Scientist: The target is a lipocalin/cytosolic fatty-acid binding domain-containing protein from Rotaria.

Target sequence: MASSNTIESLIGTWDHVRSENLDDFLKEVGVPMLIRMMATRSNPRVVISEKDGVWTIRTETALKTQTSTFTPGVEFTDTTPGGQQVQTLIVFENGTWIQKITDTKVKETVVKRFVNDEGLQQVEMTCGPAKACRWFKRAN

Starting minibinder: SLEELLRRLDEVEATIERAGINPELYKYIVSLVRKFLREPSISYEEKEELLRTLEKYVREDIRAAQ

Predicted complex (target, then binder):
Amino acid sequence: MASSNTIESLIGTWDHVRSENLDDFLKEVGVPMLIRMMATRSNPRVVISEKDGVWTIRTETALKTQTSTFTPGVEFTDTTPGGQQVQTLIVFENGTWIQKITDTKVKETVVKRFVNDEGLQQVEMTCGPAKACRWFKRAN
Amino acid sequence: SLEELLRRLDEVEATIERAGINPELYKYIVSLVRKFLREPSISYEEKEELLRTLEKYVREDIRAAQ
Repeated sequence: MASSNTIESLIGTWDHVRSENLDDFLKEVGVPMLIRMMATRSNPRVVISEKDGVWTIRTETALKTQTSTFTPGVEFTDTTPGGQQVQTLIVFENGTWIQKITDTKVKETVVKRFVNDEGLQQVEMTCGPAKACRWFKRAN
Repeated sequence: SLEELLRRLDEVEATIERAGINPELYKYIVSLVRKFLREPSISYEEKEELLRTLEKYVREDIRAAQ
């Protein structure tokens, strides 16, 4: 378990366990209510991979599959939960994936991902006063 | 039944098209609702609640456009 907190520990396939305050976060981000109703009832699968310094995260839900490809430290265009394309920056610090929307068209949003002491992927999401958390278990 | 929910969704989609309200937004929303209704892990009750909510929103939007 001592090595489970490296950023490389995020690589793999992960299944949703539970979420806290997801609706509050999505509401603050500006996601329409009908989409929030569907999102909060979904159990996504997250697939994270890396090749030659380029990272890919695929989020598979009942609603859609979204894939983002990026190099840490390099801004790229990503898609918000509400479907809006925004400039995004992802950096890795101390085994933590720190993702910020850098686009001034939307409220500032921070997403942090890491493998916690229980071996779960923990995802902490903040937008203004709203804070949400999601947990994922490694798929067998 | 799932078939009943899908028929209700088709009726809502037709209603949106006739009214001409927010066509791009509702085309997106209907496509997502259709996928949600087909998801096996989601209970019938949750699916029916979402569809009821969509029907209500469409009725309210149509009334507001008059």

Colleague: All structures and binding outcomes here are computed, not measured.

Scientist: The starting design has no reliable pose, so the contacts of its Glu46, in helix 3, are unknown. True or false: the p.Glu46Arg mutant is predicted to bind less tightly than the start.

Colleague: True. The mutant has no reliable pose either, so contacts cannot explain the cost of reversing this charge.

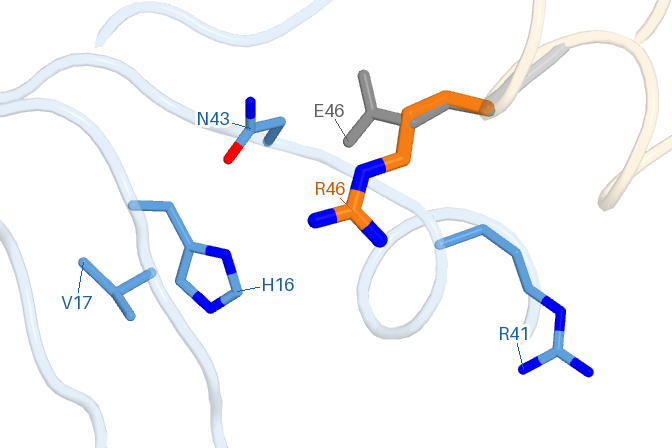
Binder p.Glu46Arg is overlaid near target His16, Val17, Arg41 and Asn43, with the old side chain gray, the new one orange and target residues blue. Here and below, any dashes link polar atoms that lie close in one sampled model; the discussion ignores those that don't recur across predictions.

Scientist: Binder Phe36, in helix 2, also has no known partners. Should I expect p.Phe36Asn to boost binding?

Colleague: No, expect a decline. The pose stays uncertain, so blaming the lost hydrophobic ring is only a guess.

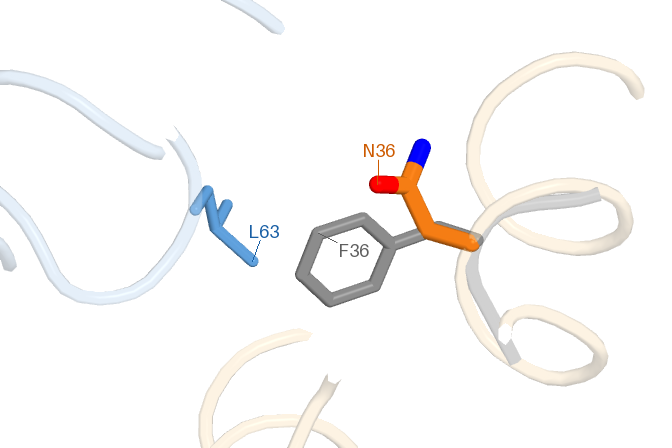
Binder p.Phe36Asn is overlaid near target Leu63.

Scientist: We are deciding which designs to keep, so should p.Lys35Glu, at the equally unplaced neighbouring position, bind worse than the start?

Colleague: No, it should bind about the same. There is still no trustworthy pose, and the start remains the running best.

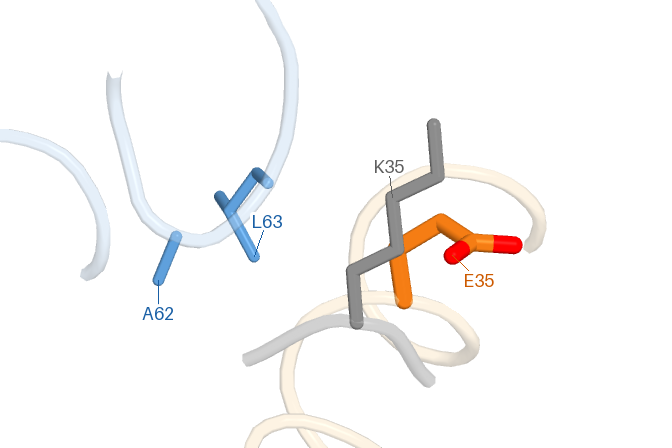
Binder p.Lys35Glu appears with target Ala62 and Leu63.

Scientist: The contacts of Tyr57, in binder helix 3, are likewise unknown. Is this a worse binder after p.Tyr57Gln?

Colleague: No, it is predicted to bind far better and becomes the running best. A credible pose emerges, with Gln57 against target Leu34. Perhaps the bulky ring obstructs a fit that slimmer, flexible glutamine allows.

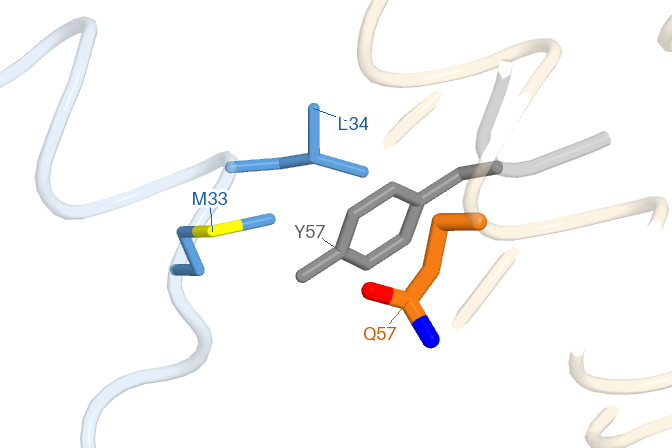
Binder p.Tyr57Gln appears with target Met33 and Leu34.

Scientist: In this pose, binder Phe36 rests against target Met38, Arg41 and Leu63. Should I expect p.Phe36Val to leave binding intact, or change it?

Colleague: Expect a large change for the worse. Valine keeps Met38 and Leu63 but misses Arg41, and is probably too short to fill the space between the target's helix and loop.

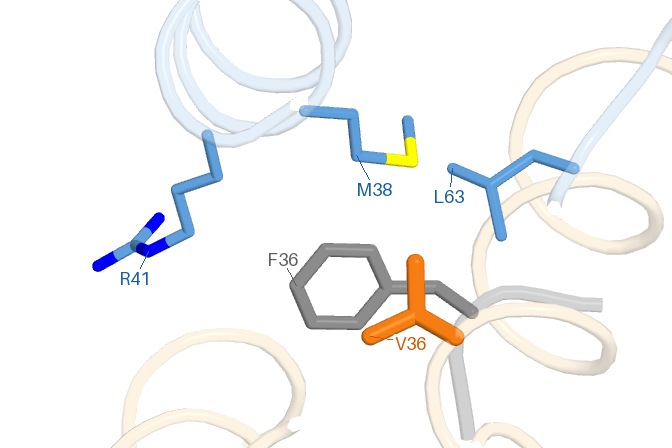
Binder p.Phe36Val appears with target Met38, Arg41 and Leu63.

Scientist: Leu32, in binder helix 2, touches target Met38. Tell me if p.Leu32Gln compromises binding.

Colleague: Yes, predicted binding suffers badly. Glutamine keeps Met38, touches target Leu63 and hydrogen-bonds to its backbone, but binder Tyr28 loses its hydrogen bond to target Lys64. The new bond probably cannot repay the cost of burying a polar amide among oily side chains.

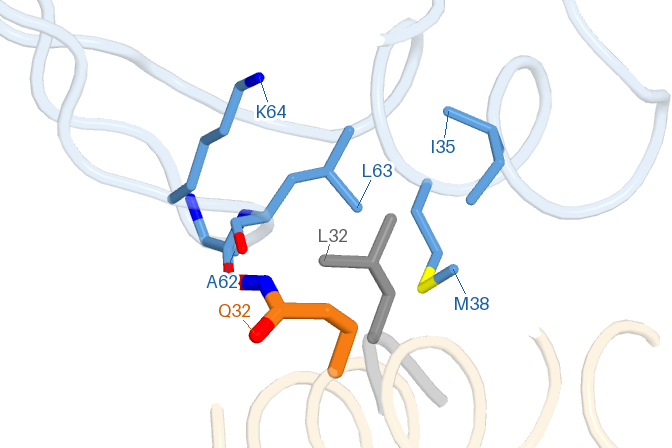
Binder p.Leu32Gln appears with target Ile35, Met38, Ala62, Leu63 and Lys64.

Scientist: Ile29, on the same binder helix, lies against target Leu34 and Ile35. True or false: the p.Ile29Ser mutant binds less tightly than the running best.

Colleague: True, far less tightly in the prediction. Serine only grazes Leu34, suggesting that this patch needs more hydrophobic bulk. Binder Lys35 also parts from target Leu63, and binder Glu46 loses its salt bridge to target Arg41.

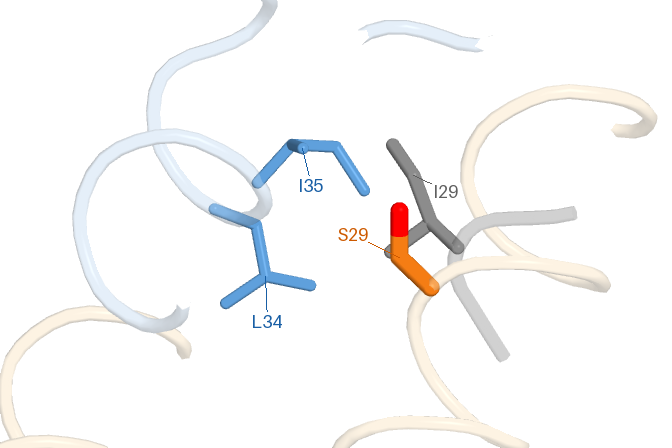
Binder p.Ile29Ser appears with target Leu34 and Ile35.

Scientist: In the running best, binder Lys35 leans on Leu63 in a target loop. Should I expect p.Lys35Asn to boost binding?

Colleague: Yes, a boost is likely, and the mutation is carried forward. Asparagine keeps that contact and hydrogen-bonds to the Leu63 backbone, while binder Leu32 gains contact with target Ile35 and Lys64. The short amide plausibly secures the loop against helix 2.

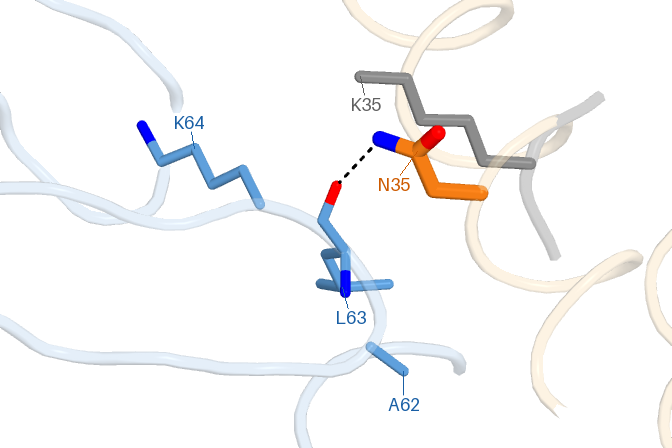
Binder p.Lys35Asn appears with target Ala62, Leu63 and Lys64.

Scientist: Binder Leu32 now nestles among target Ile35, Met38, Leu63 and Lys64. Is the binder worse after p.Leu32Tyr than the running best?

Colleague: Yes, modelled binding is far worse, and the pose becomes uncertain. Tyrosine may be too large. Taken with glutamine, this suggests a site suited to a medium-sized, nonpolar side chain.

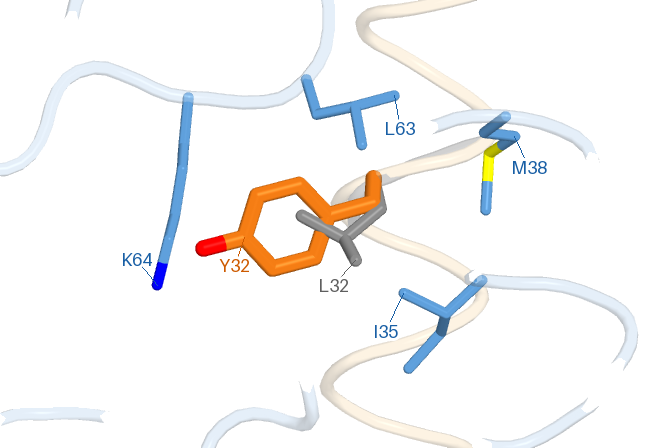
Binder p.Leu32Tyr is laid onto the earlier pose beside target Ile35, Met38, Leu63 and Lys64.

Scientist: Tyr28, in binder helix 2, touches target Ile35, Gly82 and Gly83 and hydrogen-bonds to Lys64. Should I expect p.Tyr28Phe to leave binding intact, or change it?

Colleague: Expect a change for the worse. Phenylalanine preserves the packing but lacks the hydroxyl for the Lys64 bond, which probably accounts for the decline.

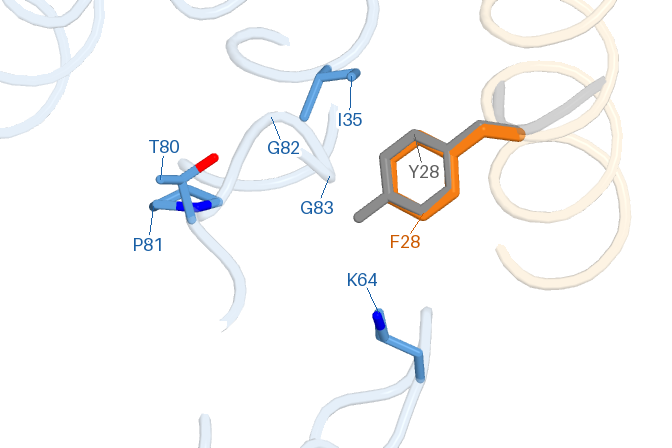
Binder p.Tyr28Phe appears with target Ile35, Lys64 and Thr80 through Gly83.

Scientist: Binder Phe36 still meets target Met38, Arg41 and Leu63. Tell me if p.Phe36Asn compromises binding now that the binder carries Asn35 and Gln57.

Colleague: Yes, severely, according to the prediction, and no dependable pose remains. As with valine, the likely problem is the loss of a broad hydrophobic surface.

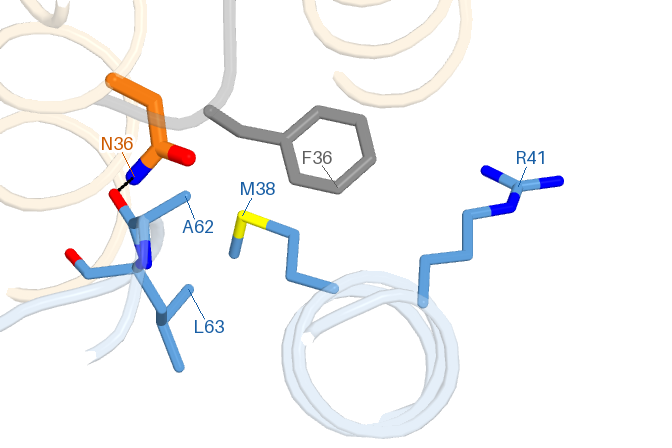
Binder p.Phe36Asn appears with target Met38, Arg41, Ala62 and Leu63.

Scientist: Leu50, in binder helix 3, sits against target Met37 and Met38. In choosing what to keep, should we expect p.Leu50Val to bind worse than the running best?

Colleague: No, it should bind better, and it becomes the running best. Valine touches both methionines. Binder Phe36 gains a backbone-to-backbone hydrogen bond with target Ala62 while leaving Leu63, and binder Leu32 leaves target Met38. The smaller side chain may let the binder settle differently.

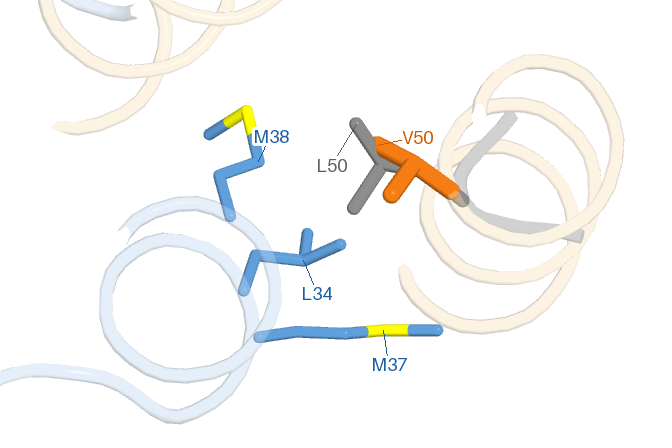
Binder p.Leu50Val appears with target Leu34, Met37 and Met38.

Scientist: Binder Asn35 touches target Leu63 and hydrogen-bonds to its backbone. True or false: the p.Asn35Leu mutant binds less tightly than the running best.

Colleague: True, computed binding is far weaker. Leucine touches Leu63, but its side chain cannot hydrogen-bond. Binder Leu32 regains target Met38, yet binder Tyr28 loses contact with target Gly82 and its hydrogen bonds to Lys64 and the Pro81 backbone. Asparagine may therefore help position the whole helix.

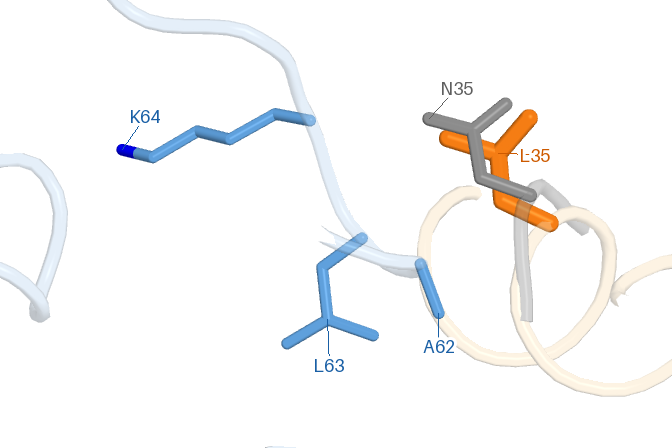
Binder p.Asn35Leu appears with target Ala62, Leu63 and Lys64.

Scientist: Starting again from binder Asn35 and its bond to target Leu63, should I expect p.Asn35Glu to boost binding?

Colleague: No, expect a steep decline. Glutamate touches Leu63 but cannot donate a hydrogen bond, as asparagine probably does. Binder Phe36 regains Leu63 but loses its bond to target Ala62, and binder Tyr28 loses its bond to target Pro81. Glutamate may be neutral in the starting design because it has no such anchor to lose.

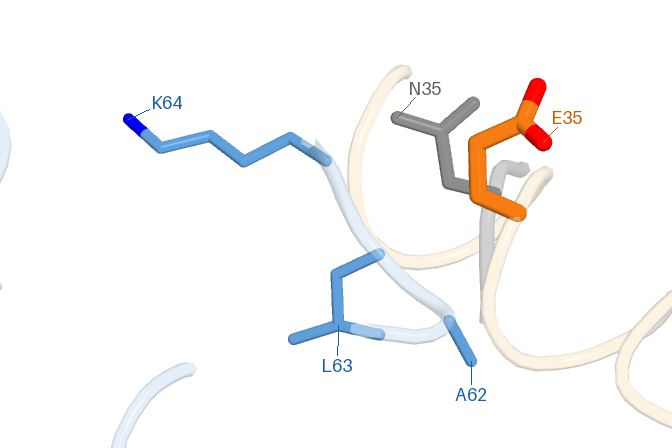
Binder p.Asn35Glu appears with target Ala62, Leu63 and Lys64.

Scientist: Binder Glu46 lies against target Arg41 in a salt bridge. Is the binder worse after p.Glu46Arg than the present running best?

Colleague: Yes, it is predicted to bind worse. Arginine still touches Arg41, but the salt bridge goes, as does the bond from binder Tyr28 to target Pro81. Repulsion between two positive charges is a likely cause.

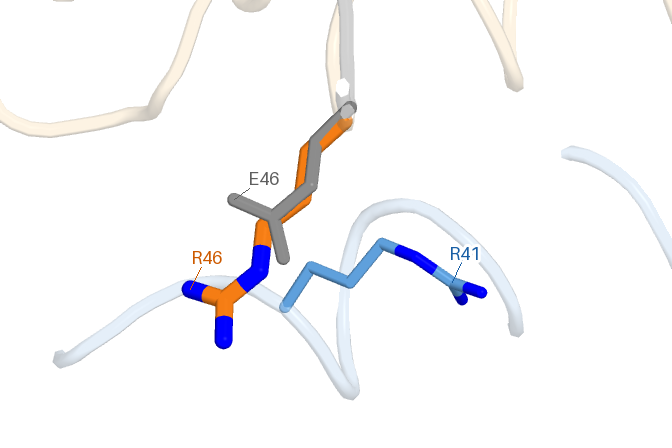
Binder p.Glu46Arg appears with target Arg41.

Scientist: Binder Ile29 now contacts target Ile35. Should I expect p.Ile29Pro to leave binding intact, or change it?

Colleague: Expect a change for the worse. Proline only brushes target Leu34, and binder Glu46 loses its salt bridge, although binder Val33 and Phe36 pick up target Leu34 and Ala62, respectively. Like serine, proline probably covers the hydrophobic patch poorly, and it may also strain the helix.

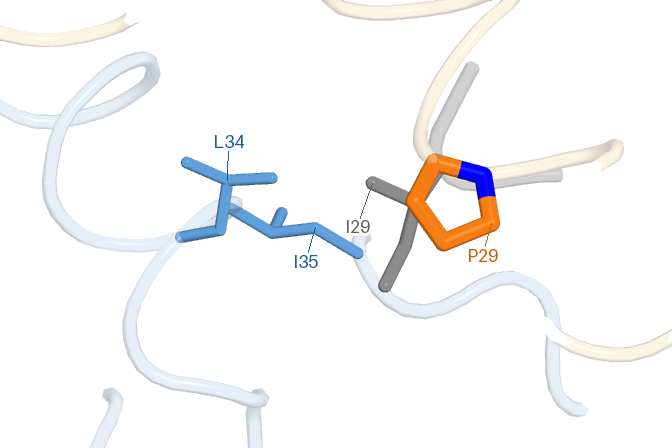
Binder p.Ile29Pro appears with target Leu34 and Ile35.

Scientist: Which design ranks best overall?

Colleague: The p.Lys35Asn/p.Leu50Val/p.Tyr57Gln mutant, which has a confidently modelled interface and is predicted to bind far better than the start.

Its sequence: SLEELLRRLDEVEATIERAGINPELYKYIVSLVRNFLREPSISYEEKEEVLRTLEKQVREDIRAAQ

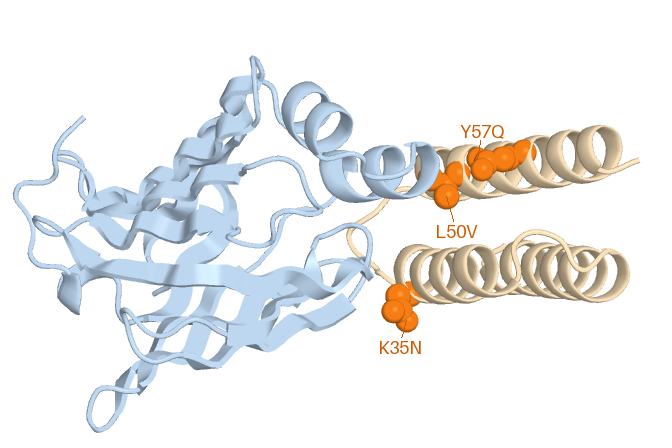
The final complex shows the target in pale blue and the binder in pale orange, with side chains that differ from the start as orange spheres.

Scientist: What does this target want from a binder?

Colleague: The predictions favor hydrophobic cover for the target helix bearing Leu34, Ile35, Met37 and Met38, with hydrogen bonds to nearby loops. On binder helix 2, that means aliphatic Ile29 and Leu32, a broad ring at Phe36, the ring and hydroxyl of Tyr28, and a short amide at Asn35 for the target's Leu63 backbone.

On binder helix 3, they favor compact Val50 and acidic Glu46, which joins Glu49 in pairing with target Arg41. Binder Thr53 and Leu54 add packing but, like Glu49, are untested. Glutamine is preferred to tyrosine at binder position 57, perhaps for clearance, since it is not among the final contacts.

The binder changes to avoid are serine or proline at 29, polar or oversized residues at 32, smaller ones at 36, a positive charge at 46, and loss of the hydrogen-bonding groups at 28 and 35.